# Editing an antibody Fv against a TenpIN family toxin

The binder covers a mixed surface: the target's N-terminus, a patch of strand, a long run of loop and the sides of nearby helices. That target is a TenpIN family toxin from a type III toxin-antitoxin system of Gammaproteobacteria.

Target sequence: MDIKKLDSSFYQQNEGLKETLFKPGEGGDQRGYAIVLLTVHGLTFGVPLRSHMRHKHGFPTREEKALDYTKALLILDGQHISNTFRIPHEEFVYIQDNAAKITSEFELYVDGYIKMCKTASPNTIARREKYKYSTLQNYHSELGI

Starting design: VH: QVQLVQSGAEVKKPGSSVKVSCKASGGTFRFYSYSWVRQAPGQGLEWMGSIIAGSGLTNYAQKFQGRVTITADESTSTAYMELSSLRSEDTAVYYCARDEYNTLAHWGQGTLVTVSS VL: DIQMTQSPSSVSASVGDRVTITCRASQGIDDNLNWYQQKPGKAPKLLIYAASSLESGVPSRFSGSGSGTDFTLTISSLQPEDFATYYCQQDDKYYTFGQGTKVEIK

Structure prediction before any mutation:
């Protein structure tokens, strides 16, 4: 499971994305986040590795870092992807050892989001809290919602 | 143990295309990226492009954009590189390599492609 | 694309000599630089990653240093098996190789 980075060109060609972790134009030239590429239902998402995730909808790694499933970005063009700066080798190995688990958990997150969007019942309030700030709101057309 | 086995040498005419294969073993194919690097006789190494096997997303060197197509087949654990509109200066050994921790740590044996009229 | 410039293009040296090869990037790349060795008719072999980290199985006479734009590969005491061509390669934005430095028997 490769760890990559989204270039600023991604954000330049995908303006107006809601709930993104990286906000272009703030503080000048910021490096993006390290991402893991996960393919679900034929769609490829970059899932960011972040510090200080204050919710449980992700995969904790090391040193208060986690893969944040709620901040996934759809990637259609490989030209927006570059190699990342090196993370600690131990963290890289930990992510590699859990590649199948991370993939399965993210698929469940995406499927749960889709089900929430298709449900009209008030009994989905807890699922709405889970998905309120999800970047998946940007991708309803691609997700078939 | 990682092994990358490439298809055999080819002789091509100018204006044609070539497609080189790279069969990978050792590890789960879809979790890796694969790069193509060429080397003309007496010349240095030149990165052509890479593919993320599980997604099919590609990144190409600017020099080759529009002439190179890199693909991956998960069912056969095989990466492919196709170079079109061949010229004599495309005569080179073409290597595949598996990307790992931002390095090209594992290399195929190379495939000689000769372009001559 | 990030350009990588190696110097010198060739070195004539004897067994036991100290050999130094330099590599310069066209922009800052932090420590995102690798070194490869290639012998005639063979695929390249990774020696050093992250500017200074030795790949497993690489002899300790090889060392790398530098960050930002200027990098150095040093062979402290050249051995017969070290006569080869050496390439630097940035990994900050995918990959770009330097043009190579051939180390030859004097």
């Amino acid at each position: 499971m490769d760890i990559k980075k989204l270039d600023s060109s991604f954000y330049q060609q995908n303006e107006g994305l809601k709930e993104t972790l990286f906000k272009p134009g703030e503080g000048g030239d910021q490096r993006g986040y390290a991402i893991v590429l996960l393919t679900v239902h034929g769609l490829t998402f970059g899932v960011p590795l972040r510090s200080h995730m204050r919710h449980k909808h992700g995969f904790p790694t090391r040193e208060e870092k986690a893969l944040d499933y709620t901040k996934a970005l759809l990637i259609l063009d490989g030209q927006h992807i570059s190699n990342t700066f090196r993370i600690p080798h131990e963290e890289f190995v930990y992510i590699q050892d859990n590649a199948a688990k991370i993939t399965s958990e993210f698929e469940l997150y995406v499927d749960g989001y889709i089900k929430m969007c298709k449900t009209a019942s008030p009994n989905t309030i807890a699922r709405r809290e889970k998905y309120k700030y999800s970047t998946l709101q940007n991708y309803h057309s691609e997700l078939g919602i | 143990q990682v092994q990358l086995v490439q298809s055999g040498a080819e002789v091509k005419k100018p204006g044609s295309s070539v497609k080189v294969s790279c069969k990978a073993s050792g590890g789960t194919f879809r979790f890796y990226s694969y790069s193509w690097v060429r080397q003309a006789p007496g010349q240095g190494l030149e990165w052509m492009g890479s593919i993320i096997a599980g997604s099919g997303l590609t990144n190409y060197a600017q020099k080759f954009q529009g002439r190179v197509t890199i693909t991956a087949d998960e069912s056969t654990s095989t990466a492919y590189m196709e170079l079109s509109s061949l010229r004599s200066e495309d005569t080179a050994v073409y290597y595949c390599a598996r990307d790992e921790y931002n390095t090209l740590a594992h290399w195929g044996q190379g495939t000689l492609v000769t372009v001559s009229s | 694309d990030i350009q990588m410039t190696q110097s010198p293009s060739s070195v004539s040296a004897s067994v036991g000599d100290r050999v130094t090869i330099t590599c310069r990037a066209s922009q800052g790349i932090d420590d995102n630089l690798n070194w490869y060795q290639q012998k005639p008719g063979k695929a390249p072999k990774l020696l050093i990653y992250a500017a200074s980290s030795l790949e497993s199985g690489v002899p300790s006479r090889f060392s790398g240093s530098g960050s930002g734009t200027d990098f150095t590969l040093t062979i402290s005491s050249l051995q017969p098996e070290d006569f080869a061509t050496y390439y630097c390669q940035q990994d900050d934005k995918y990959y770009t190789f330097g043009q190579g430095t051939k180390v030859e028997i004097k």

Every structure here is modelled, and every effect on binding is predicted from those models rather than measured. Numbering runs sequentially along each chain, not by an antibody scheme. Binder residues are marked VH or VL, and unmarked residues belong to the target.

At the outset, the VH loops reach M1, D2, L37 and F92, while VL gathers around N83 and R86. This Fv is the first working design.

## Trial 1

VH F31R/L57I with VL Y95S is predicted to destabilize the complex severely. VH F31 lies against target M1 and A99, and VH L57 against T44, I75, D77 and G78, while VL Y95 only grazes N83. The variant has no reliable pose, but a charge on the nonpolar M1 patch is a plausible liability.

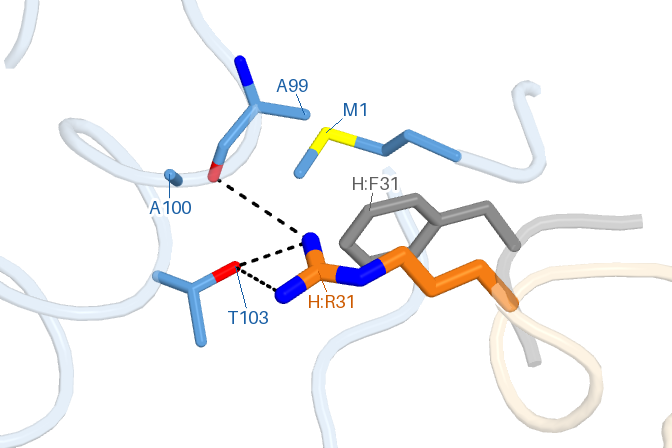
VH F31R near target M1, A99, A100 and T103, with the old side chain gray, the new one orange and the target's residues blue. These views use one predicted model apiece and draw its polar contacts as dashes; some don't hold up in repeat predictions, and the text doesn't count them.

## Trial 2

With VH S33Q/L57E and VL N32L, predicted binding is sharply reduced. VH S33 hydrogen-bonds to target D2, and glutamine may be too long to do the same. VH E57 would bring an acid near D77. Both explanations are guesses, since the model cannot place this variant with confidence.

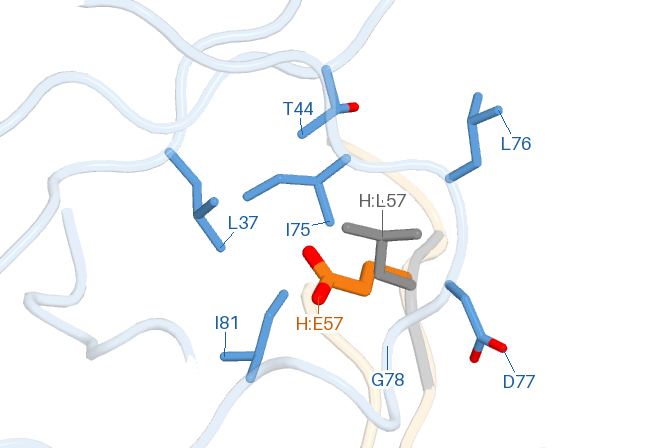
VH L57E, laid onto the earlier pose, among target T44, I75, D77 and G78.

## Trial 3

VH I52T with VL Y95Q also brings a large drop in predicted binding. VH I52 rests on target L37, and the smaller, more polar threonine would probably cover that leucine less well. No dependable pose emerges to test the idea.

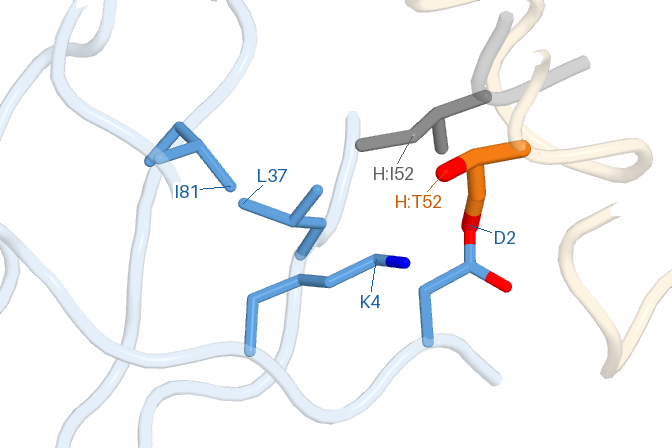
VH I52T with target D2, K4, L37 and I81.

## Trial 4

VH E100Y with VL D91N is predicted to stabilize the complex. VH E100 has no lasting contact, whereas the tyrosine packs against target F92. VL 91 gives up its salt bridge to R86 and its backbone hydrogen bond to N83, and other bonds to R86 disappear too. The new aromatic contact may outweigh these losses, though the edits are not tested separately. Both enter the working design.

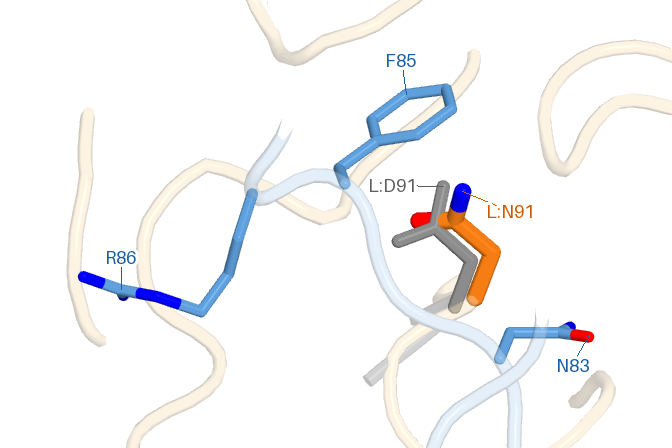
VL D91N beside target N83, F85 and R86.

## Trial 5

VH F31Y/Y101D with VL D31T leaves predicted binding essentially unchanged. VH Y31 keeps phenylalanine's contacts with target M1 and A99 but loses those with D2 and A100. VH D101 trades hydrogen bonds to the I87 and H89 backbone for a salt bridge with R86, and VL 31 makes no steady contact either way. Gains and losses seem to cancel, and the edits are not kept.

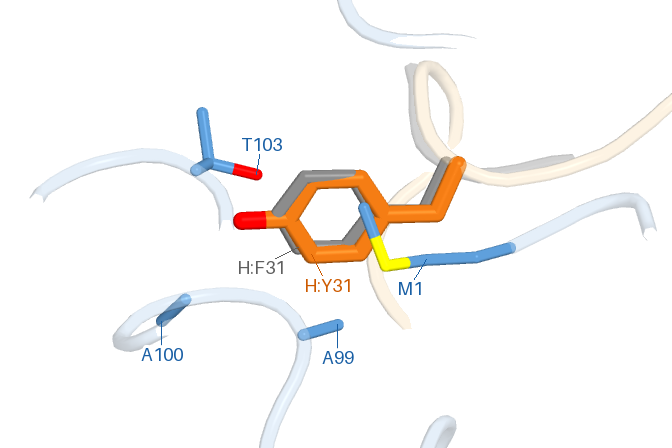
VH F31Y beside target M1, A99, A100 and T103.

## Trial 6

Predicted binding falls steeply with VH S33H/L57Q/N102L, and the pose becomes uncertain. The edits remove the VH S33 hydroxyl that bonds to target D2 and put a polar amide where VH L57 meets I75. VH N102 is only lightly engaged at this stage, so the other two are the more obvious suspects.

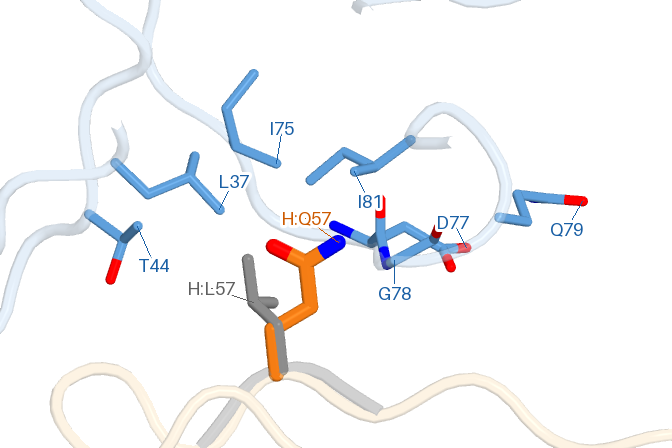
VH L57Q, superimposed on the earlier pose, near target T44, I75, D77 and G78.

## Trial 7

VH I52E/Y101D is predicted to destabilize the complex greatly, leaving no trustworthy pose. VH Y101D is tolerated in trial 5, which points toward VH I52E. A carboxylate is a poor replacement for the hydrocarbon covering target L37.

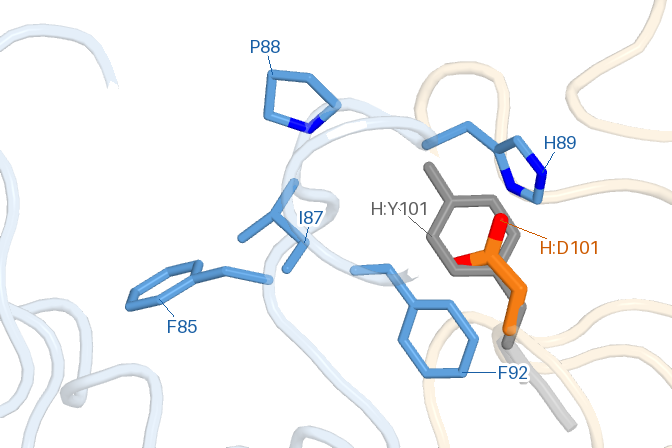
VH Y101D near target F85, I87, P88, H89 and F92.

## Trial 8

For VH F31A with VL Y49H/Y94D, predicted binding is much reduced. Alanine lacks the ring that spans target M1, A99 and A100, and VL Y94D removes the ring that leans on S82. VL Y49 has no steady contact to lose. Either of the first two losses could matter, but the docking is too uncertain to say.

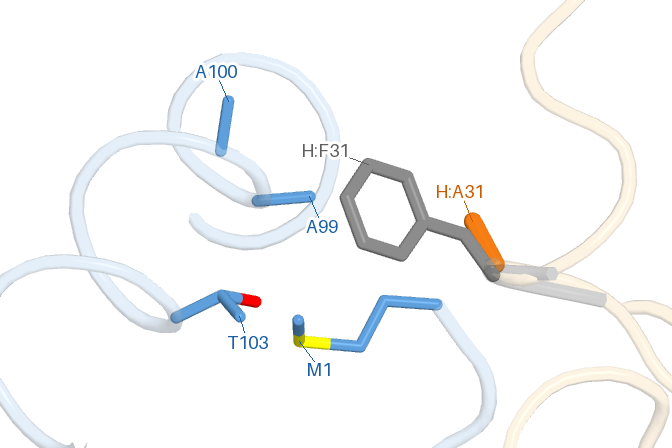
VH F31A, placed on the earlier pose, opposite target M1, A99, A100 and T103.

## Trial 9

VH Y100F/N102W with VL Y94Q is predicted to weaken binding substantially. VH F100 still meets target F92, and VH W102 spreads across I3, N83, F85 and R86. However, VL Q94 loses hold of S82 and N83, and backbone hydrogen bonds to D2 and G78 vanish elsewhere. The bulky tryptophan may gain its packing by displacing its neighbours.

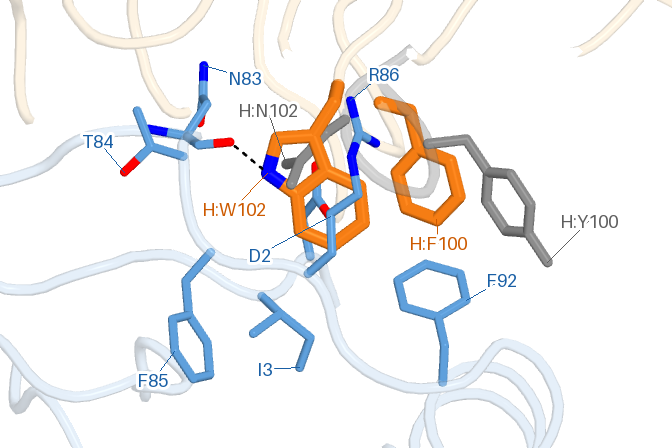
VH Y100F/N102W among target D2, I3, N83, F85, R86 and F92.

## Trial 10

Predicted binding is improved by VH T28S/D99S/Y101D. VH 99 exchanges a salt bridge with target K4 for a hydrogen bond to D2. VH D101 lets go of I87 and H89, stays against F92 and bonds to D2 through its backbone. VH N102 now engages D2 and I3, while VH S33 releases D2 and VH 28 remains out of contact.

CDR-H3 thus takes over the grip on D2, perhaps helped by losing the like charge at VH 99. All three edits are carried forward.

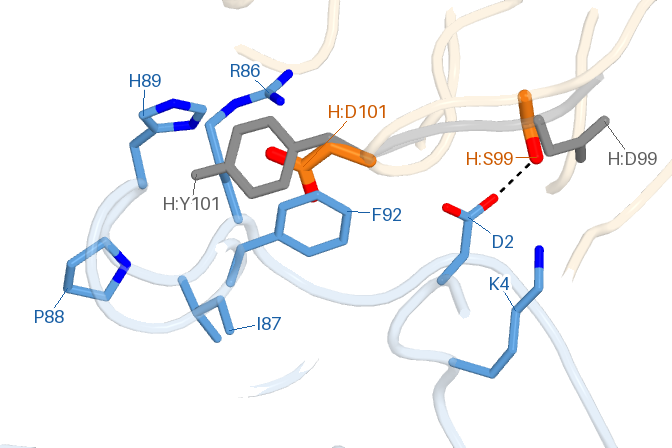
VH D99S/Y101D with target D2, K4, R86, H89 and F92.

## Trial 11

VH S55W/L57F with VL Y94L strongly reduces predicted binding, and the model settles on no clear pose. VH S55 already touches target T44, and VH L57 fits against I75, D77 and G78, so large rings may overcrowd this patch. VL 94 also loses the ring beside S82.

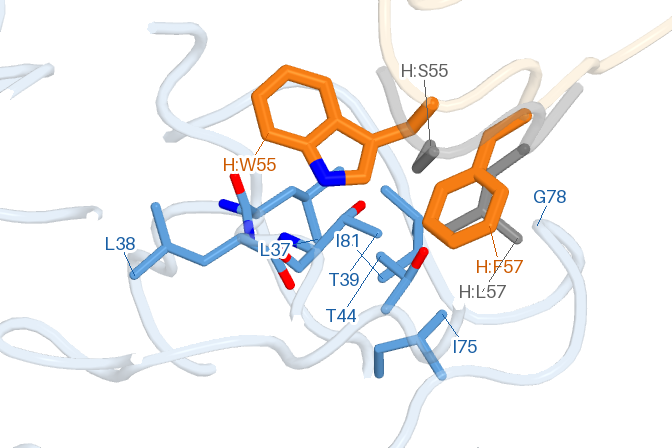
VH S55W/L57F facing target L37, T39, T44, I75 and G78.

## Trial 12

A large predicted destabilization follows VH N59V/N102H with VL K93H. VH N59 hydrogen-bonds to the target G78 backbone, which a valine side chain cannot do. VH N102 now bonds with D2, I3 and K4, a network that histidine may fit poorly. The variant's own contacts cannot be read reliably.

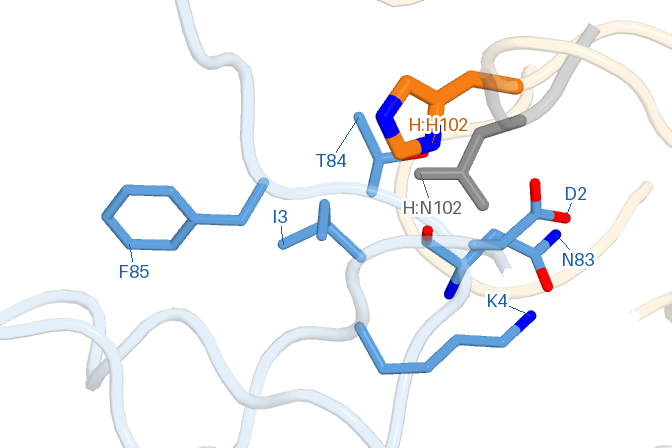
VH N102H among target D2, I3, K4 and N83.

## Trial 13

With VH F31I/D101N and VL A50E, predicted binding is far weaker. VH I31 still touches target M1 but loses the backbone bond there, along with A99 and A100. VL E50 merely brushes R86, where alanine packed, despite the complementary charge. VH N101 keeps aspartate's contacts, although VH N102 drops its backbone bond to D2. Lost packing looks like the likelier cause.

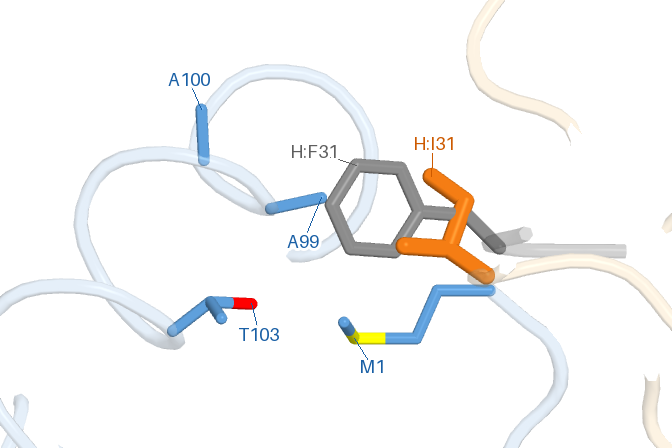
VH F31I beside target M1, A99, A100 and T103.

## Trial 14

VH L57M with VL Y94E is predicted to destabilize the complex, though less drastically. Methionine preserves much of leucine's packing, touching target T44, I75 and G78. VL E94 retains the backbone bond to N83 but leaves S82. VL K93 gains a salt bridge with D7, apparently too little to offset that loss and the departure of VH I52 from L37.

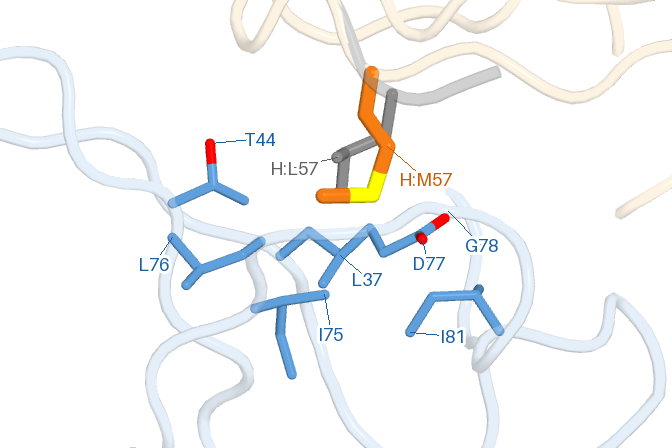
VH L57M among target L37, T44, I75, D77 and G78.

## Trial 15

VH F31Y/G54Y with VL D92Y improves predicted binding. VH Y31 keeps target M1, A99 and A100 and adds a backbone hydrogen bond to Q96. VH 54, formerly just grazing T39, now packs on L37 and bonds to its backbone. VL 92 goes from skimming N83 to packing on T84 and pairing with its backbone.

VH F31Y is part of the neutral trial 5, so filling the other two underused positions may matter more. All three edits join the working design.

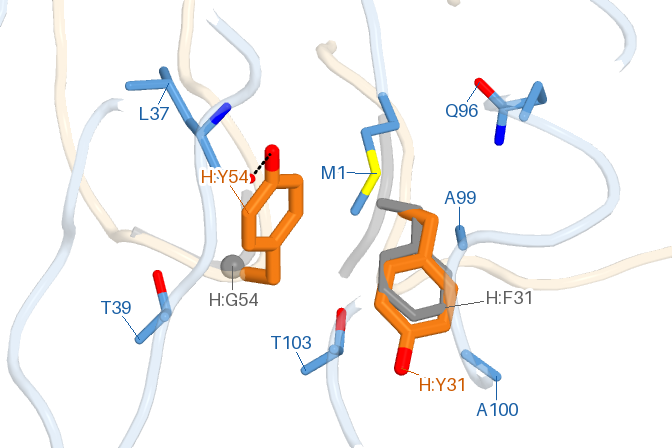
VH F31Y/G54Y with target M1, L37, T39, Q96, A99 and A100.

## Trial 16

Predicted binding drops heavily with VH S55R/N102H and VL D31G, and no convincing pose remains. Arginine adds bulk beside target T44, histidine again replaces the well-connected VH N102, and glycine removes the salt bridge VL D31 now makes with R86. Any of these could be responsible.

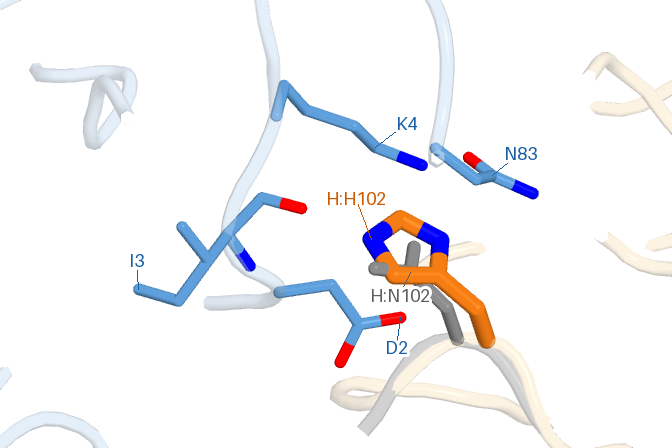
VH N102H, overlaid on the earlier pose, near target D2, I3, K4 and N83.

## The resulting design

The best design is the one from trial 15, carrying VH T28S/F31Y/G54Y/D99S/E100Y/Y101D and VL D91N/D92Y. Its interface is modelled with confidence, and its predicted binding is much better than at the start.

Final design: VH: QVQLVQSGAEVKKPGSSVKVSCKASGGSFRYYSYSWVRQAPGQGLEWMGSIIAYSGLTNYAQKFQGRVTITADESTSTAYMELSSLRSEDTAVYYCARSYDNTLAHWGQGTLVTVSS VL: DIQMTQSPSSVSASVGDRVTITCRASQGIDDNLNWYQQKPGKAPKLLIYAASSLESGVPSRFSGSGSGTDFTLTISSLQPEDFATYYCQQNYKYYTFGQGTKVEIK

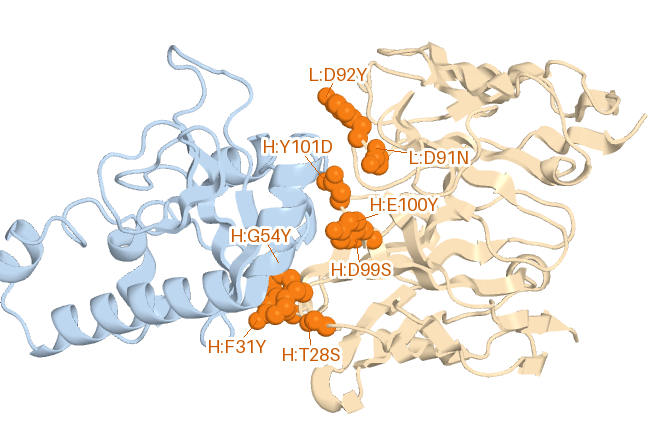
The whole final complex, with the target pale blue, the binder pale orange and the side chains that differ from the start as orange spheres.

## What this target wants

Every trial combines edits, so these preferences are inferences. The predictions favor aromatic rings on the target's exposed patches: VH 31 over M1, A99 and A100, VH 54 on L37, VH 100 against H89 and F92, and VL 92 on T84. They also favor keeping VL Y94 by S82 and N83, with aliphatic VH I52 on L37 and VH L57 on I75.

Around target D2, I3 and K4, the models prefer compact hydrogen-bonding residues, namely VH S99, D101 and N102. VH N59 holds the G78 backbone and VL D31 pairs with R86, although an acid near R86 is no guarantee of a gain.

The predictions argue against polar or charged replacements at VH 52 and 57, bulk at VH 55 and 102, and removing the rings at VH 31 and VL 94.